# Substitutions in a minibinder against CO dehydrogenase/acetyl-CoA synthase subunit epsilon

The target is subunit epsilon of the CO dehydrogenase/acetyl-CoA synthase complex from a Candidatus Bathyarchaeota archaeon.

Target sequence: MPTTQKTCLGSIIEVVDVAVTPWQLGNIFGPRVAIQVKGDAAGRMIKNAKHPLLVAGGNVLKEFVGDKLYIEFIVELLKARDMPLIATGASYKDFADRGLSPVQIMNAVEVVDRLRDSDWSVDGKGPHDLVVFAGLSYQYLSQLLSCIKHFATHLRTLCLDRYYHPNADLSFPNLTEDQWMENLKLLLDNARLR

Starting binder sequence: MEEFRRWLKRKVEELKENVRNAPDYEEKKEFVITFIDELFYEADKLGVDVMVAFRIARLVTEKFLEGSKVDLDEELRRILDEAEN

In silico complex, binder last:
């Protein structure tokens, strides 16, 4: 609703009201953003998913969770909650050297293209209901999550990285380094199947 | 499921009051995040499908943090009724 204001000097200034559009009011037109969770809720999501998939990028070799490399957390998570692992980019060898059996798909875009097929799974054991991302660059992951949100509505996405990813279904809020370590510890404890 | 419905009704009413009294968006966000944490814990404890917990969390986030005008109580009943079928 536009408004018109007059000044005390006799001039008329038309104030064009910013129209309230449907996307501001509702979930009908605007893109949804990730729900913000803490580590224990994220861990329970991973634990109770029927066929989770973990997709790990090269930043697992560059980022630290406390005094240990991020890849060390990913290894511990997979020991606590078995799930297929796709290693993209440079991380494949480092996972394999740690005794894991990653599936190498060099380009995460290919992973996303396959996820569009609601019947696809990396291990042939039924479609994935949860895809967990760790260690892709922020901008790249943001674009991939946007594609998944638009084209792969049969699954939910969860990001483990320290920074908020609005295009995911679930994400941590922006965390300090200490908060991230604490949340990942809670996640690990609550993802454990036994 | 009846125990979960009673728990949820109580916690949603608590959340409504906390959000109503919150001084700014950051406080509203913290109340919602805490609710979501308790929601996933309770769903796990009572054997409620984690995807039902996600749908409830999504709805609550949309209502209190994203300006949705949806009738929260009606939509919660719908989610729970669908989960029992």
């Amino acid at each position: 609703m536009p408004t018109t204001q007059k000044t005390c000097l006799g001039s008329i200034i038309e104030v064009v009201d910013v129209a309230v559009t449907p996307w501001q009011l509702g979930n009908i037109f605007g893109p949804r953003v990730a729900i913000q969770v803490k580590g224990d809720a994220a861990g329970r999501m991973i634990k109770n998913a029927k066929h989770p998939l973990l997709v790990a990028g090269g930043n697992v070799l560059k980022e630290f969770v406390g005094d240990k490399l991020y890849i060390e957390f990913i290894v511990e998570l997979l020991k606590a909650r078995d799930m297929p692992l796709i290693a993209t980019g440079a991380s494949y060898k480092d996972f394999a050297d740690r005794g894991l059996s990653p599936v190498q798909i060099m380009n995460a875009v290919e992973v996303v293209d396959r996820l569009r097929d609601s019947d696809w799974s990396v291990d042939g054991k039924g479609p994935h209901d949860l895809v967990v991302f760790a260690g892709l660059s922020y901008q790249y992951l943001s674009q991939l999550l946007s594609c998944i949100k638009h084209f792969a509505t049969h699954l939910r996405t969860l990001c483990l990285d320290r920074y908020y990813h609005p295009n995911a279904d679930l994400s941590f809020p922006n965390l300090t380094e200490d908060q991230w370590m604490e949340n990942l510890k809670l996640l690990l404890d609550n993802a454990r199947l036994r | 499921m009846e125990e979960f419905r009673r728990w949820l009704k109580r916690k949603v009413e608590e959340l409504k009051e906390n959000v109503r009294n919150a001084p700014d968006y950051e406080e509203k966000k913290e109340f919602v995040i805490t609710f979501i944490d308790e929601l996933f814990y309770e769903a796990d404890k009572l054997g409620v499908d984690v995807m039902v917990a996600f749908r409830i969390a999504r709805l609550v986030t949309e209502k209190f943090l994203e300006g949705s005008k949806v009738d929260l109580d009606e939509e919660l009943r719908r989610i729970l009724d669908e989960a029992e079928n």

Nothing here has been measured: all structures and effects on binding are model predictions.

## Trial 1: K29V, A57L and R58M

Together, K29V, A57L and R58M score far below the starting design, which remains the working design. Originally, binder Arg58 in helix 3 rests against target Arg32 and Ile35 and hydrogen-bonds to the Val33 backbone. Binder Lys29 and Ala57 only graze target Gln36 and Ile35, respectively. The variant cannot be placed reliably. Losing the hydrogen bond is a plausible cause, but no substitution is isolated.

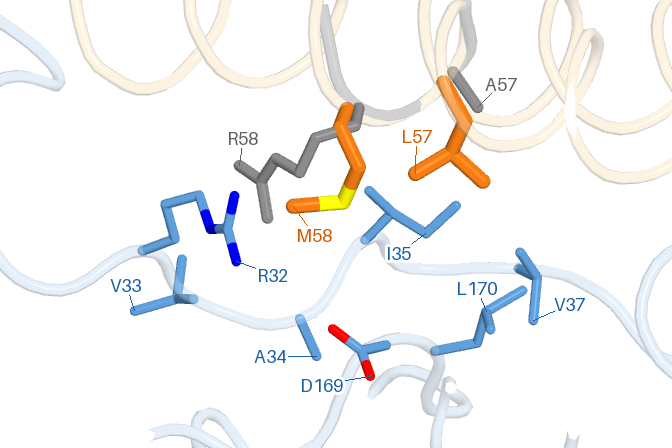
R58M and A57L overlaid on the earlier pose near target Arg32, Val33 and Ile35, with old side chains gray, new ones orange and target residues blue. These views use one predicted model apiece and draw its polar contacts as dashes; the text goes by what most predictions agree on, which may be fewer bonds.

## Trial 2: I33D, Y41F and A57N

The combination of I33D, Y41F and A57N is predicted to be strongly deleterious and is discarded. In helix 2, binder Ile33 normally covers target Gln36 and Lys38, while binder Tyr41 lies against target Arg44. The variant docks elsewhere, with its Asp33 hydrogen-bonded to target Asn107. Making two nonpolar side chains polar may spoil the original binding face.

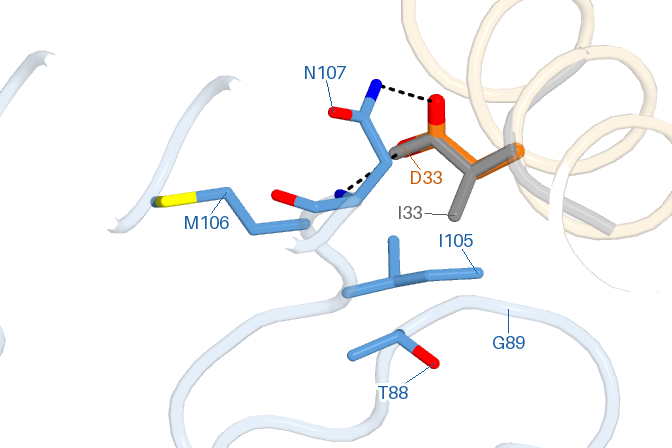
I33D near target Met106 and Asn107, with the old binder overlaid on the new pose.

## Trial 3: T34E

T34E is predicted to be neutral and is not kept. Binder Thr34 in helix 2 has no lasting target contact, whereas glutamate forms a salt bridge with target Lys38. The attraction may only just repay the cost of taking both charges away from water.

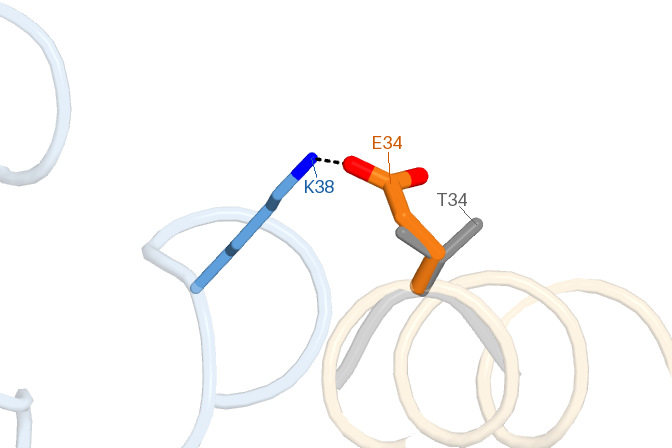
T34E beside target Lys38.

## Trial 4: I36V, F54Y and E62D

With I36V, F54Y and E62D, the binder ranks better and becomes the working design. Its Tyr54 in helix 3 preserves phenylalanine's packing against target Ile35, Arg156, Asp169 and Leu170, and adds a hydrogen bond to Asp169. Binder Val36 and Ala57 now settle against target Ile35 as binder Thr61 loses that contact, and binder Asp62 stays peripheral. The tyrosine hydroxyl is an attractive explanation, although the credit belongs to the set.

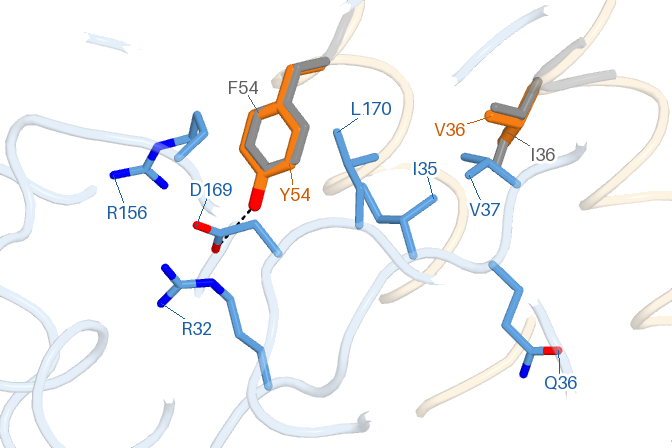
F54Y and I36V among target Ile35, Arg156, Asp169 and Leu170.

## Trial 5: F40Y, Y54W and D62E

F40Y, Y54W and D62E together are computed to be highly unfavorable and are dropped. No dependable pose emerges. Binder Phe40 in helix 2 ordinarily covers target Ala41 and Met45, a nonpolar patch that may not suit a hydroxyl. Tryptophan at binder position 54 adds bulk and removes the hydroxyl available to target Asp169. Either change could contribute.

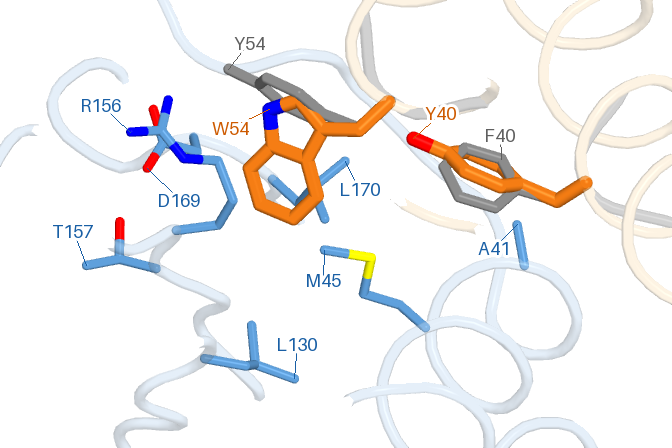
Y54W and F40Y overlaid on the earlier pose near target Ala41, Met45, Arg156 and Asp169.

## Trial 6: E27H

E27H scores below the working design and is set aside. Neither side chain at this helix 2 position touches the target consistently, so contacts do not explain the decline.

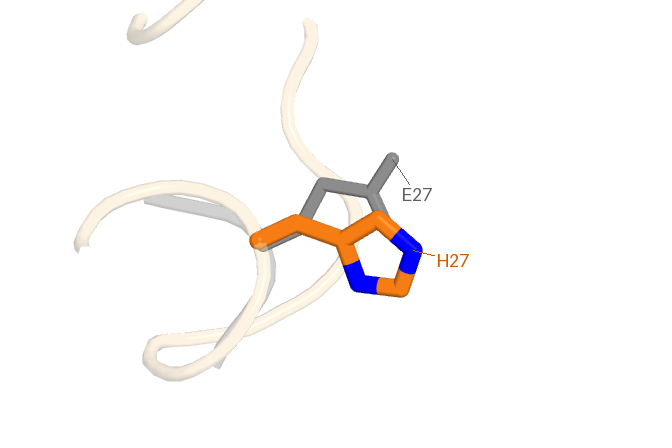
E27H, with no target residue close enough to draw.

## Trial 7: I33Y, Y41N and D44E

The variant carrying I33Y, Y41N and D44E, all in helix 2, ranks far worse and is rejected. Binder Asp44 forms salt bridges with target Arg44 and Lys47 and a hydrogen bond with Asn48. In the shifted pose, glutamate retains only the packing against target Arg44, so equal charge does not ensure equal interactions. Binder Tyr33 and Asn41 also lose their predecessors' packing, leaving several possible causes.

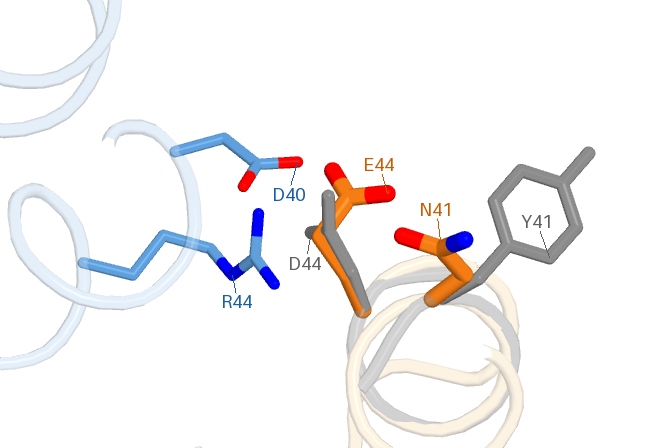
D44E and Y41N near target Asp40 and Arg44, with the old binder overlaid on the new pose.

## Trial 8: K29R, V50N and R78Y

K29R, V50N and R78Y jointly score far below the working design, which stands. Binder Val50 in helix 3 sits against target Met45 and Asn48. Asparagine keeps these contacts and hydrogen-bonds to the Met45 backbone, while binder Arg29 bonds to target Gln36 and binder Tyr78 makes no stable contact. However, the pose moves and binder Met51 leaves target Met45 and Asp129. The new bonds may not offset placing a polar group at a packing site.

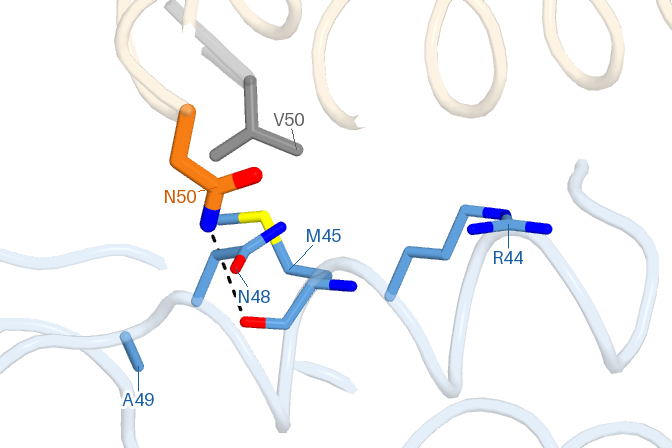
V50N beside target Met45 and Asn48.

## Trial 9: A57V

A57V is predicted to be strongly deleterious, so alanine stays. Both residues contact target Ile35 from helix 3, and the contacts alone give no explanation. Valine's branched side chain might crowd this spot or destabilize the helix.

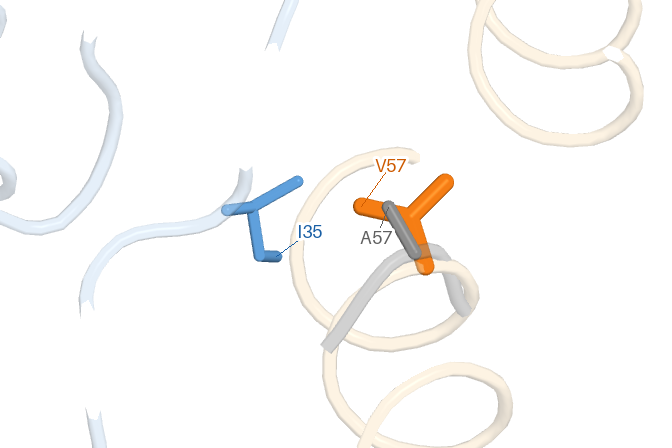
A57V beside target Ile35.

## Trial 10: E75I

E75I ranks far worse and is not retained. Neither residue in helix 4 engages the target steadily, leaving the result unexplained by contacts. An effect on the binder's own fold is possible.

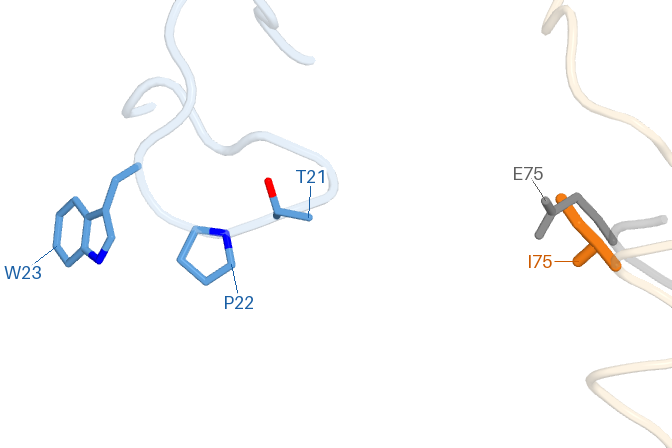
E75I with target Thr21, Pro22 and Trp23.

## Trial 11: D37Y, L59F and D62E

Combining D37Y, L59F and D62E is predicted to be neutral, and the working design is unchanged. Tyrosine at binder position 37 in helix 2 removes a negative charge near target Asp40 and leans on target Val37 and Lys38. As the pose shifts, binder Phe40 and Val50 gain contacts while binder Ile33, Val36 and Tyr41 lose some. Binder positions 59 and 62 give up marginal contacts. The gains and losses may cancel.

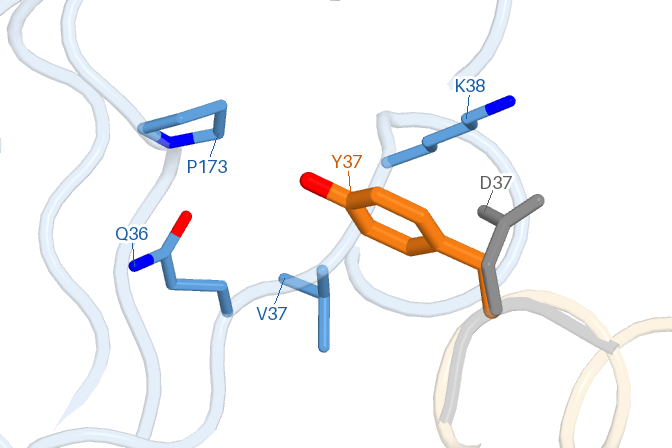
D37Y near target Val37 and Lys38, with the old binder overlaid on the new pose.

## Trial 12: R58M

On its own, R58M is computed to be highly unfavorable and is discarded. Methionine still lies against target Arg32 and Ile35, but loses arginine's contact with target Trp23 and its hydrogen bond to the Val33 backbone, and the pose moves. That bond seems to outweigh any repulsion between binder Arg58 and target Arg32.

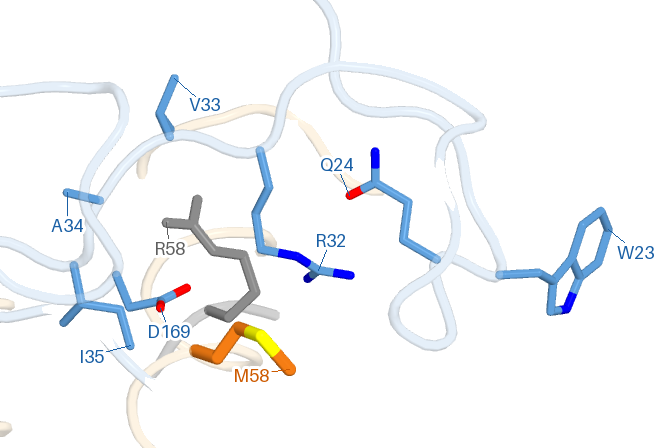
R58M among target Trp23, Arg32, Val33 and Ile35.

## Trial 13: R58H

R58H scores far below the working design and is rejected. The model finds no convincing placement. Histidine can donate a hydrogen bond, but is probably too short to reach the target Val33 backbone as arginine does.

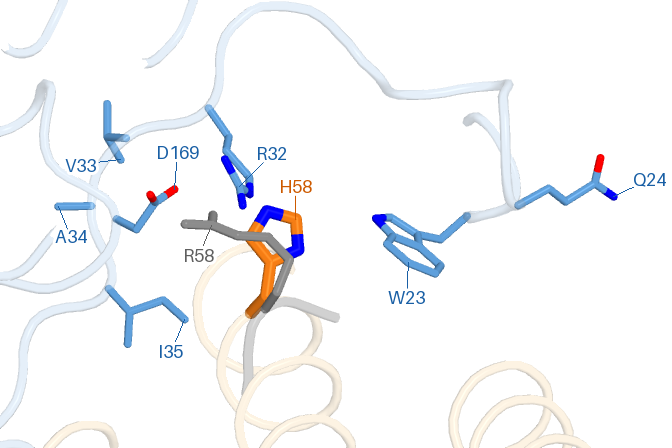
R58H with target Trp23, Arg32, Val33 and Ile35.

## Trial 14: R58P

R58P ranks far worse, so arginine remains. The binder adopts another pose, with its Pro58 against target Leu9 and Ile13. Proline cannot donate the hydrogen bond and probably distorts helix 3. All three replacements suggest that this position needs both reach and a donor group.

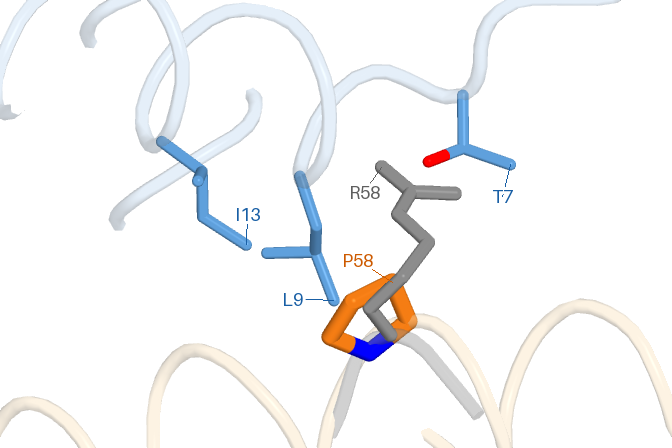
R58P near target Leu9 and Ile13, with the old binder overlaid on the new pose.

## Trial 15: M51V

M51V is predicted to be strongly deleterious and is dropped. Binder Met51 in helix 3 spans target Met45, Asp129 and Arg156, whereas the variant has no trustworthy pose. Short, branched valine probably cannot match methionine's flexible reach.

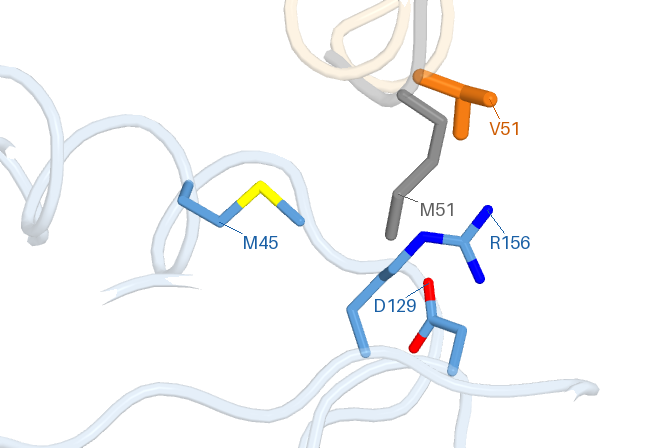
M51V with target Met45, Asp129 and Arg156.

## Trial 16: E66G

E66G is computed to be favorable and joins the working design. This loop substitution gives up most of glutamate's contact with target Val33. The binder shifts, bringing its Lys29, Ile33 and Asp37 against target Gln36, Pro173 and Lys38, respectively. Binder Asp44 loses its hydrogen bond to target Asn48, and binder Met51 leaves target Met45 and Asp129. A smaller, more flexible loop residue may let helix 2 seat better.

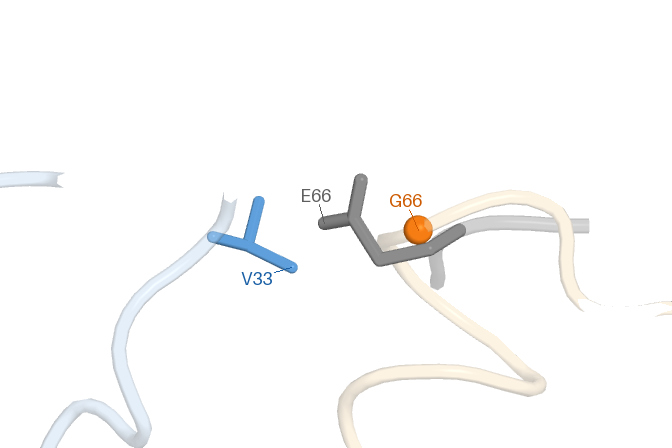
E66G beside target Val33.

## Trial 17: D37S

D37S scores above the working design and is kept. Binder Asp37 touches target Lys38 but sits near the like charge of target Asp40. Serine hydrogen-bonds to Asp40 instead, plausibly turning repulsion into attraction. Binder Ile33, Phe40 and Met51 also gain packing against target Val37, Arg44 and Arg156, respectively.

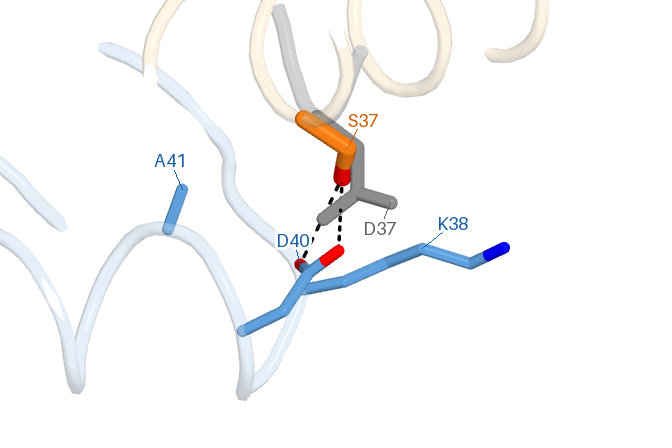
D37S with target Lys38, Asp40 and Ala41.

## The resulting design

The best design carries I36V, D37S, F54Y, E62D and E66G. It ranks far better than the start, and its interface is predicted with confidence.

Final sequence: MEEFRRWLKRKVEELKENVRNAPDYEEKKEFVITFVSELFYEADKLGVDVMVAYRIARLVTDKFLGGSKVDLDEELRRILDEAEN

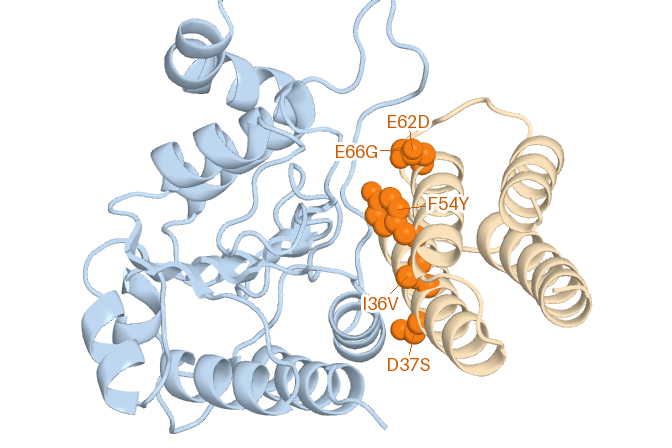
The final complex, with the target pale blue, the binder pale orange and side chains that differ from the start as orange spheres.

## What the predictions favor

On binder helix 2, the predictions favor nonpolar Ile33 and Val36 along target residues Ile35 to Lys38, and aromatic Phe40 and Tyr41 against the target helix bearing Ala41, Arg44 and Met45. Binder position 37 suits a small, uncharged hydrogen-bond donor facing target Asp40, while binder Asp44 complements target Arg44 and Lys47.

On binder helix 3, single substitutions support long, flexible Met51 against target Arg156, small Ala57 against target Ile35, and Arg58 reaching the target Val33 backbone. Binder Val50 supplies nonpolar packing, and binder Tyr54 combines a ring with a hydrogen bond to target Asp169. Glycine is favored at loop position 66. Preferences at binder positions 33, 36, 40, 41, 44, 50 and 54 are less certain because they rest on combined substitutions.

The predictions argue against replacing binder Arg58, putting valine at 51 or 57, or leaving an acid at 37. They also disfavor E27H and E75I, so binder positions without steady contacts should not be assumed free to change.